Student: The target is a CENP-V/GFA domain-containing protein from Dothideomycetes, or possibly one domain of it: MTEDTRITRSVRCNCGKVSFTVTGIDRLAVHCYCVNCQRTTGSAFAHNHRFSEASIIFDRGEEFVKQYADGDTDSKRLMLRHFCVNCGSPLFLKSTAVADFVAVHEGSTTEKSKSQPVLELFVHEKHPWIGDVKGDYRGPPPFPWDPQPCSSA

The starting design is a 66-residue, three-helix minibinder: GLSYEEAAEMATRIEKYQYKSSSEHIKEALKILKKFKKYIKKNMKNKKDKKKIEKEIDYLMAMLYQ

The predicted pose of the binder on its target:
């Protein structure tokens, strides 16, 4: 909110048939250790860079992108995983809950970010030999929010 | 009422609340976000500002399920 920065990132698949850019508010990068992210990437975690108010512009190969709806079909919260049908490269995710939220897989970016991931998700699925993410984000103090009526109430 | 600047600062604090998570931390983060959404509905009067903060809450919820 108060320190929003808009950036553009470029993504391509391994075979080169798919190429696109994502532009949006930079929501920084994370490691996700959930089992589905591990399966999707064939790796110990997904390294995702997230965007809000995002737009995707394909340079080529939108027709090679296929979507997999990952999650409970009775839920309104599905992860829409996108990959290249020719080479299998995982490329980006969207959410059914918020249409202009996009996460790209950092492994498929053409110019690597110099910023470290700022947090780790689903750490109970993390292999014990993987070290901690170290970044500027240390985690906040205990959440101090106390909902009270404002003076106008 | 609650100003846009006050609500935006609260949303920023919730975003920075995220750290190494487990299933319990994700459930607690969702409870905080739902409670915040109710608080915003009750205490913000400006419709445009309220919608903007509610959209931010939706982003914060989506960010828990990378």
């Amino acid at each position: 909110m108060t320190e929003d920065t808009r950036i553009t990132r470029s993504v391509r698949c391994n075979c080169g048939k798919v190429s696109f850019t994502v532009t949006g508010i930079d929501r920084l990068a994370v490691h996700c250790y959930c089992v589905n992210c591990q399966r999707t990437t064939g790796s110990a975690f997904a390294h995702n860079h997230r965007f809000s108010e995002a737009s995707i512009i394909f340079d080529r190969g939108e027709e090679f992108v296929k979507q997999y709806a990952d999650g409970d079909t009775d839920s309104k919260r599905l992860m829409l995983r996108h990959f290249c049908v020719n080479c299998g490269s995982p490329l980006f995710l969207k959410s059914t809950a918020v249409a202009d939220f996009v996460a790209v897989h950092e492994g498929s970016t053409t110019e690597k970010s110099k910023s470290q991931p700022v947090l780790e998700l689903f750490v109970h699925e993390k292999h014990p030999w993987i070290g901690d993410v170290k970044g500027d984000y240390r985690g906040p103090p205990p959440f101090p929010w106390d909902p009270q009526p404002c003076s106008s109430a | 009422g609650l100003s846009y600047e006050e609500a935006a600062e609260m949303a920023t604090r919730i975003e920075k609340y995220q750290y190494k998570s487990s299933s319990e931390h994700i459930k607690e983060a969702l409870k905080i976000l739902k409670k915040f959404k109710k608080y915003i509905k009750k205490n913000m009067k400006n419709k445009k500002d309220k919608k903007k903060i509610e959209k931010e809450i939706d982003y914060l919820m989506a960010m828990l399920y990378q």

What is the site like?

Tutor: It combines a strand surface bearing the target's R27, R50 and L121, nearby loops with D100, F101 and D132, and a proline-rich stretch leading to W145. All structures and binding effects here are computed, not measured. Each variant is compared with the incumbent, the best design so far.

Student: Tell me what the binder edits Q18->M and Y65->Q do to predicted affinity.

Tutor: They lower it sharply. Q18 rests against the target's L119, and Y65 against its R77. The variant has no reliable placement, so neither edit can be singled out.

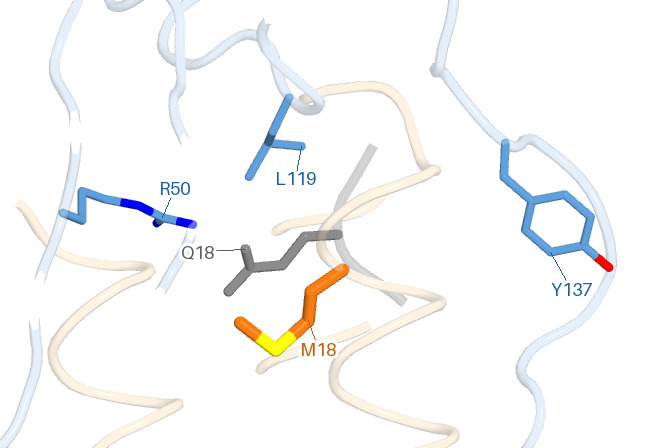
Q18->M near the target's R50, L119 and Y137, with the old side chain gray, the new one orange and target residues blue. In every panel, a dashed line is a polar contact in that particular model; some don't hold up in repeat predictions, and the text doesn't count them.

Student: True or false: K35->L with Y59->F is predicted to favor binding.

Tutor: False; the pair strongly disfavors it. K35 only grazes the target's W145, whereas Y59 lies against its S52, V98, D100 and F101 and hydrogen-bonds to D100 and the E53 backbone. Phenylalanine lacks the hydroxyl, a plausible cost, but the edits come together and the new pose is uncertain.

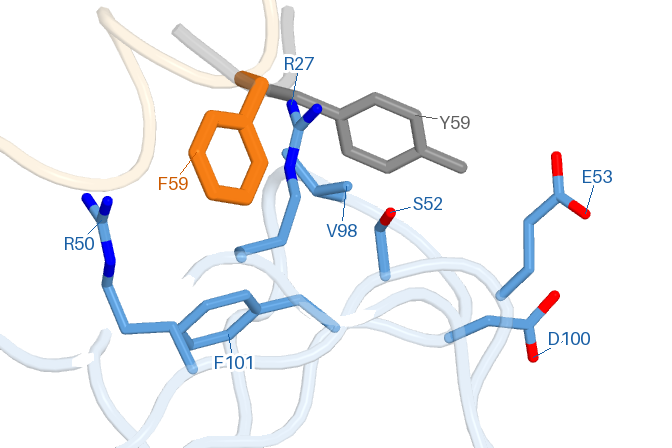
Y59->F among the target's S52, E53, V98, D100 and F101.

Student: Is predicted binding lower or higher after M10->S and K45->F?

Tutor: Lower. M10, in the first helix, leans on the target's W145, and serine offers much less nonpolar surface. The loop residue K45 has no lasting target contact. With no dependable pose, the cause stays open.

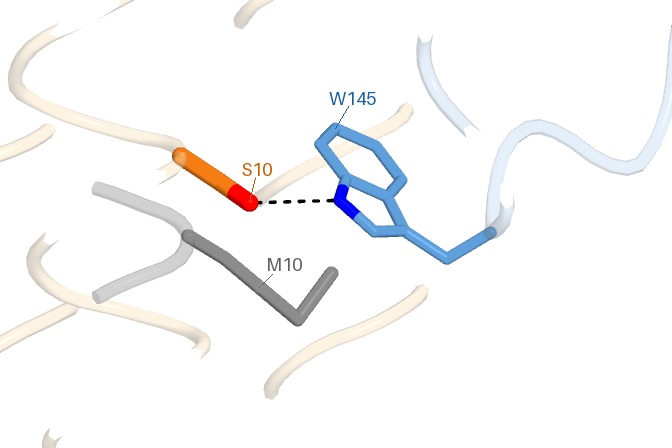
M10->S beside the target's W145.

Student: Does Y19->H weaken predicted binding?

Tutor: Yes, greatly. Y19, in the loop after the first helix, just brushes the target's L119 and E120. Those faint contacts do not explain the drop, and the histidine variant cannot be placed with confidence.

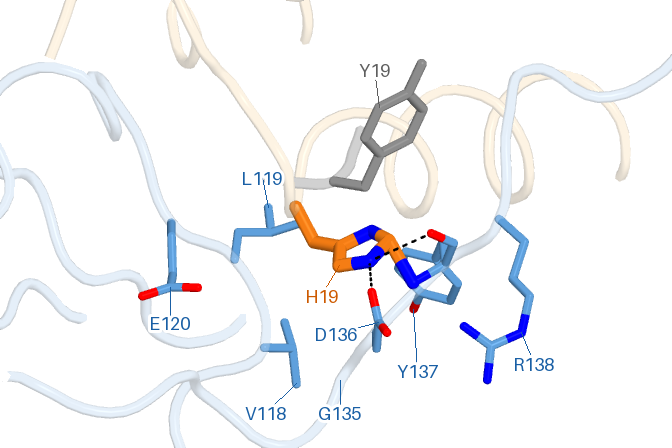
Y19->H near the target's L119, E120 and Y137.

Student: Tell me what Q18->F with Y59->F does to expected affinity.

Tutor: It lowers it. A bulky ring replaces the glutamine beside the target's L119, and binder position 59 loses its hydroxyl. Either could matter, and the pose is too uncertain to say which.

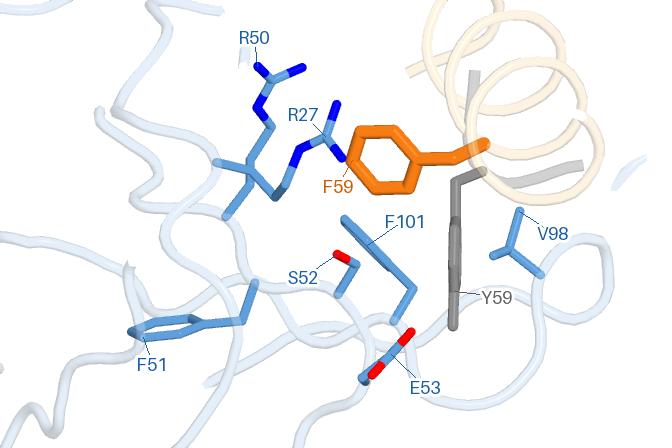
Y59->F near the target's R50, S52, E53 and F101.

Student: True or false: E15->V should favor binding in the model.

Tutor: False; it disfavors it. E15, in the first helix, forms a salt bridge with the target's R27. Valine cannot pair with that charge, which probably explains the loss, though its pose is unresolved.

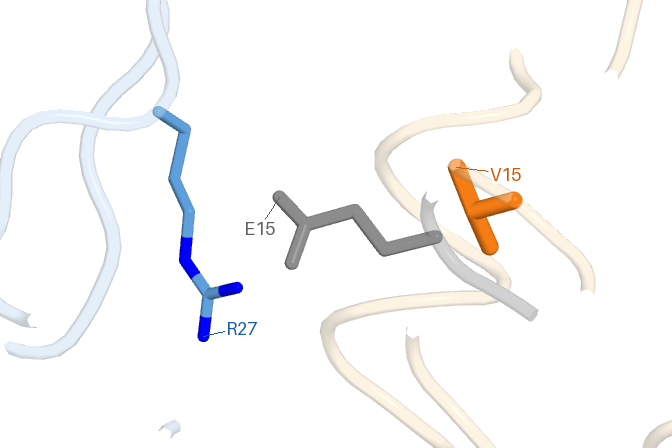
E15->V beside the target's R27, with the variant laid onto the earlier design's pose.

Student: Is computed binding lower or higher after S21->R?

Tutor: Much lower. The loop residue S21 touches the target's L121 and hydrogen-bonds to the backbone of its E120, F122 and V123. A charged side chain may sit poorly against this largely nonpolar stretch, but no trustworthy pose shows it.

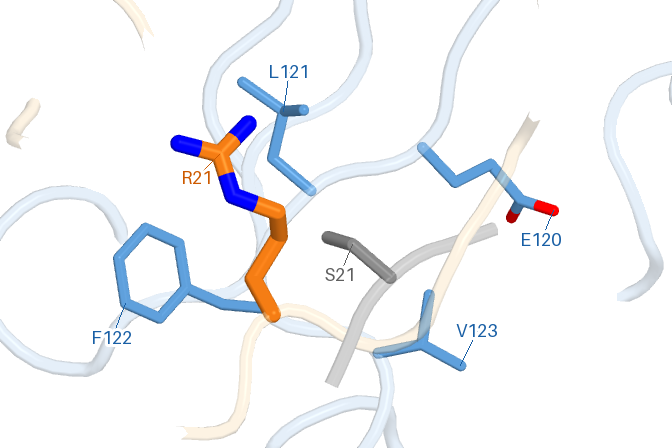
S21->R beside the target's E120, L121, F122 and V123.

Student: Does K20->R weaken modelled binding?

Tutor: No, it strengthens it, and this variant becomes the incumbent. K20, in the same loop, makes a salt bridge with the target's D132. R20 bridges to both D132 and E120, lies against V123 and Y137, and hydrogen-bonds to the V133 backbone. Arginine's broad, flat charged group can serve several partners, which seems to outweigh the like charge of the target's nearby K126.

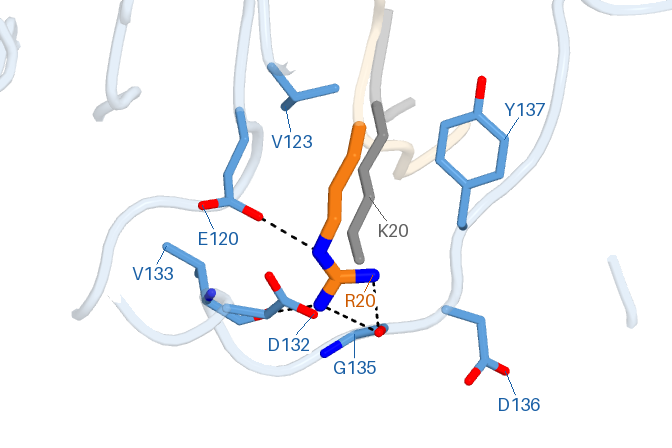
K20->R among the target's E120, V123, D132, V133 and Y137.

Student: With R20 in place, tell me what Y19->H does to predicted affinity.

Tutor: It lowers it. Y19 now rests on the target's Y137. H19 instead meets L119 and hydrogen-bonds to the backbone at E120 and D136. Meanwhile, the binder's I14, Y17 and R20 lose packing against the target's P141, R138 and E120, respectively. The new bonds apparently do not make up for that.

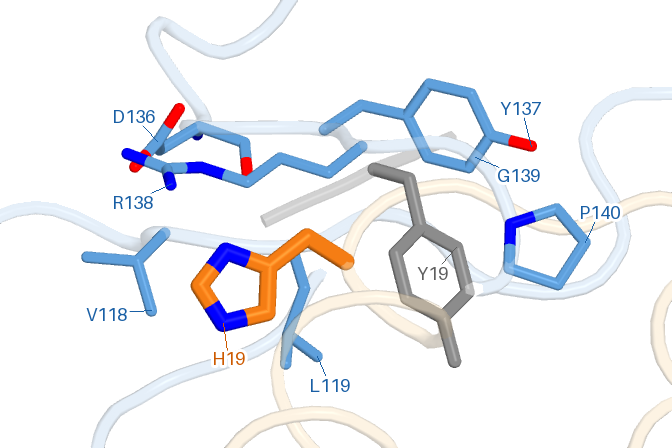
Y19->H near the target's L119, D136 and Y137.

Student: True or false: Y19->H with Y59->F is expected to favor binding.

Tutor: False; it heavily disfavors it, and no pose is convincing. The pair removes the tyrosine against the target's Y137 and the hydroxyl near its E53 and D100. The drop exceeds that for Y19->H alone, suggesting that Y59->F adds a cost.

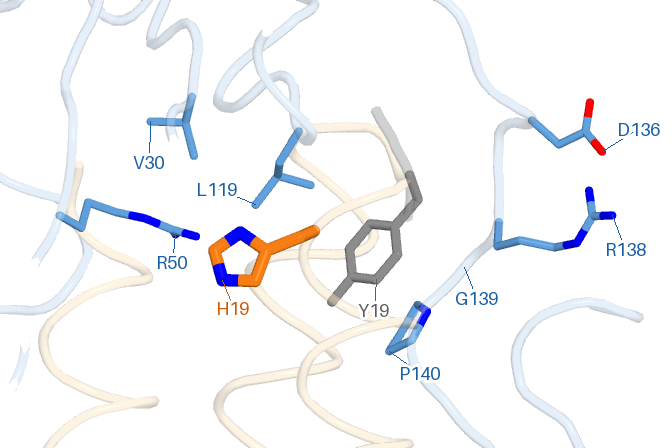
Y19->H near the target's L119, D136 and R138, with the variant laid onto the earlier design's pose.

Student: Is predicted binding lower or higher after Y17->M and L64->V?

Tutor: Lower. Y17, ending the first helix, lies along the target's R138 through P141, while M17 only skims G139 and F143. L64, in the third helix, lightly touches the target's L121 and F122, and V64 just F122. Rings stack well on prolines, so losing Y17 is a plausible cause, though it is not isolated.

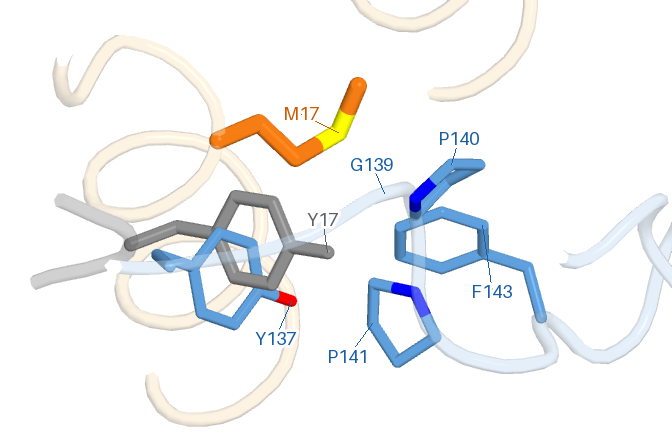
Y17->M near the target's G139, P140, P141 and F143, with the old binder laid onto the new pose.

Student: Does Y59->F alone weaken computed binding?

Tutor: Yes, it does. F59 stays against the target's S52 and F101 and reaches R27, but loses the hydrogen bonds to E53 and D100 and the packing with V98 and D100. The binder shifts, trading contacts elsewhere too. The hydroxyl likely fixes the ring in this partly polar spot.

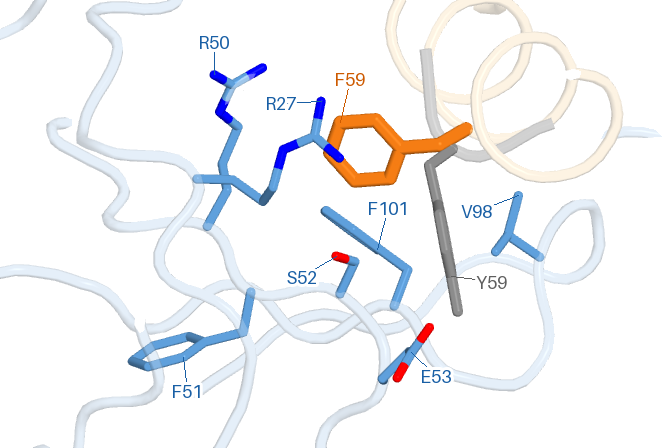
Y59->F among the target's R27, S52, E53, V98 and F101.

Student: Tell me what Y19->H with A62->V does to modelled affinity.

Tutor: It raises it, and both edits join R20 in the incumbent. H19 gives up packing with the target's Y137 and makes a backbone hydrogen bond with E120. In the third helix, A62 touches only the target's F101, whereas V62 also reaches S95 and V98. Since Y19->H alone hurts the same parent, valine appears to make the difference, probably by filling nonpolar space. It is untested without H19.

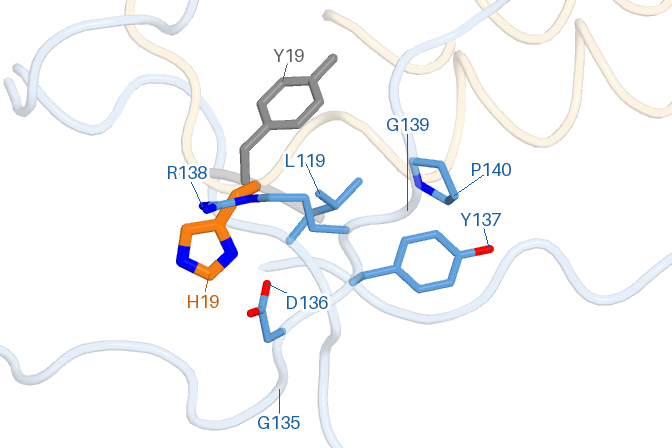
Y19->H near the target's L119, D136, Y137 and R138.

Student: True or false: E15->W with H19->E is predicted to favor binding.

Tutor: False; it disfavors it severely, leaving the placement in doubt. Tryptophan cannot keep the salt bridge to the target's R27. Glutamate puts a negative charge where H19 pairs with the backbone of the target's acidic E120. Both could contribute.

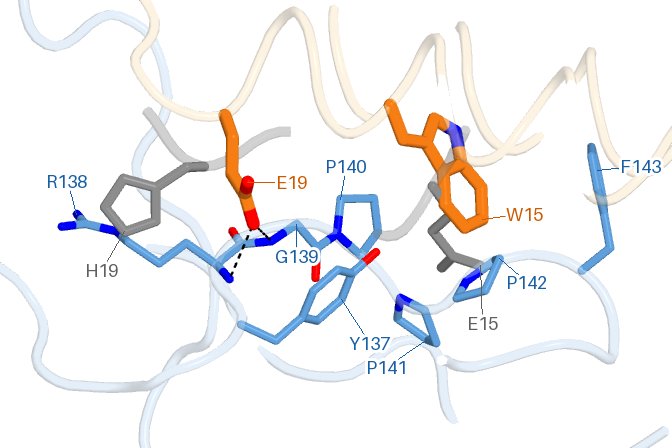
H19->E and E15->W, with the target's Y137 through F143.

Student: Is expected binding lower or higher after Y17->Q?

Tutor: Lower. Here Y17 sits against the target's P141. Q17 touches G139, P140 and P141 and hydrogen-bonds to the G139 backbone, so the contacts do not explain the loss. Perhaps a flat ring suits the prolines better than a flexible chain, which would fit the methionine variant too.

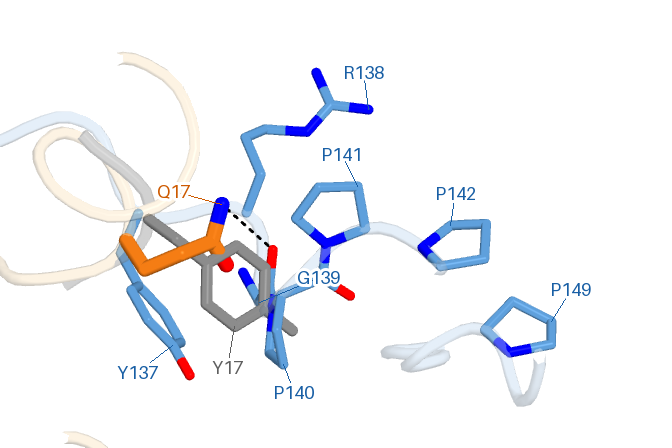
Y17->Q along the target's G139, P140 and P141.

Student: Does R13->V weaken predicted binding?

Tutor: Yes. Neither residue keeps a steady hold on the target, yet the binder moves and its E15 loses the salt bridge to the target's R27. The effect seems indirect; valine's weaker preference for helices may unsettle the first helix.

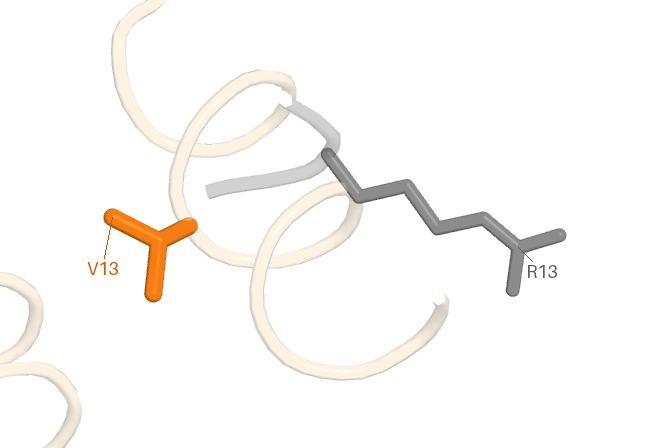
R13->V, with the old binder laid onto the new pose and no target residue close enough to draw.

Student: Tell me what S21->M does to computed affinity.

Tutor: It raises it, and the edit is kept. M21 preserves the backbone hydrogen bonds with the target's E120, F122 and V123 and adds packing against L121, which S21 lacks in the incumbent. The binder's R20 also regains a hydrogen bond to the target's V133 backbone. Methionine and arginine are both long, so nonpolar character may be what separates them here, although their parent designs differ.

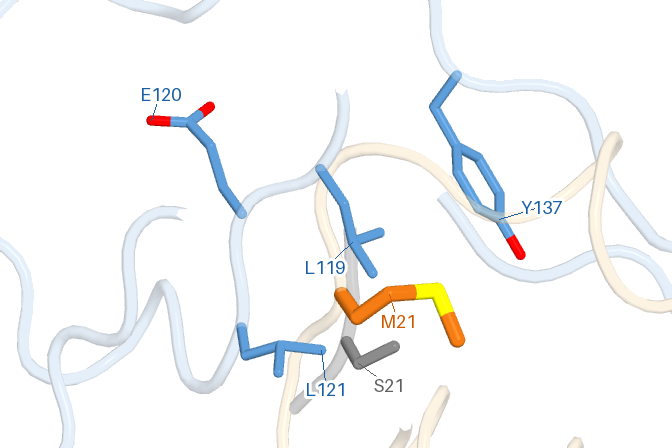
S21->M near the target's L119, E120, L121 and Y137.

Student: Which design comes out best overall?

Tutor: The one carrying Y19->H, K20->R, S21->M and A62->V, which has a confidently modelled interface and is predicted to bind far better than the start: GLSYEEAAEMATRIEKYQHRMSSEHIKEALKILKKFKKYIKKNMKNKKDKKKIEKEIDYLMVMLYQ

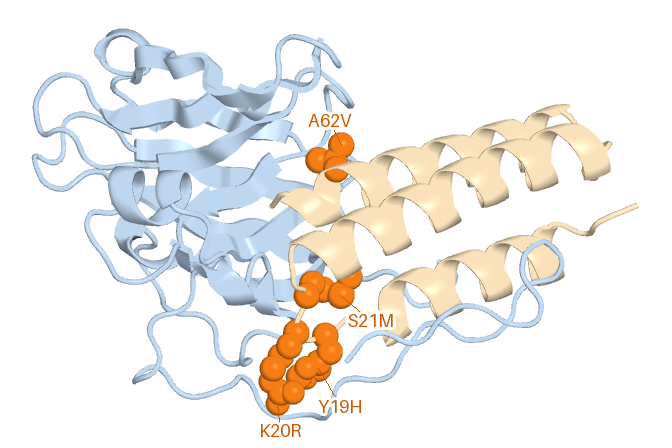
The final complex, with the target pale blue, the binder pale orange and side chains that differ from the start as orange spheres.

Student: What does this target want from a binder?

Tutor: The predictions favor a loop that pairs its backbone with the target's E120 to V123, carrying arginine at binder position 20 for the acidic E120 and D132, and methionine at 21 against L121. In the third helix, they favor tyrosine at 59, bonded to the target's E53 and D100, and valine at 62 against its V98 and F101.

In the first helix, they favor glutamate at 15 for the target's R27 and tyrosine at 17 along its prolines. The binder's I14, F36 and Y39 cover the target's W145 in the final model, though no edit tests them.

They argue against removing the hydroxyl at binder position 59 or the charge at 15, and against arginine at 21, glutamine at 17 or valine at 13. Histidine at 19 appears in a favored design only alongside valine at 62.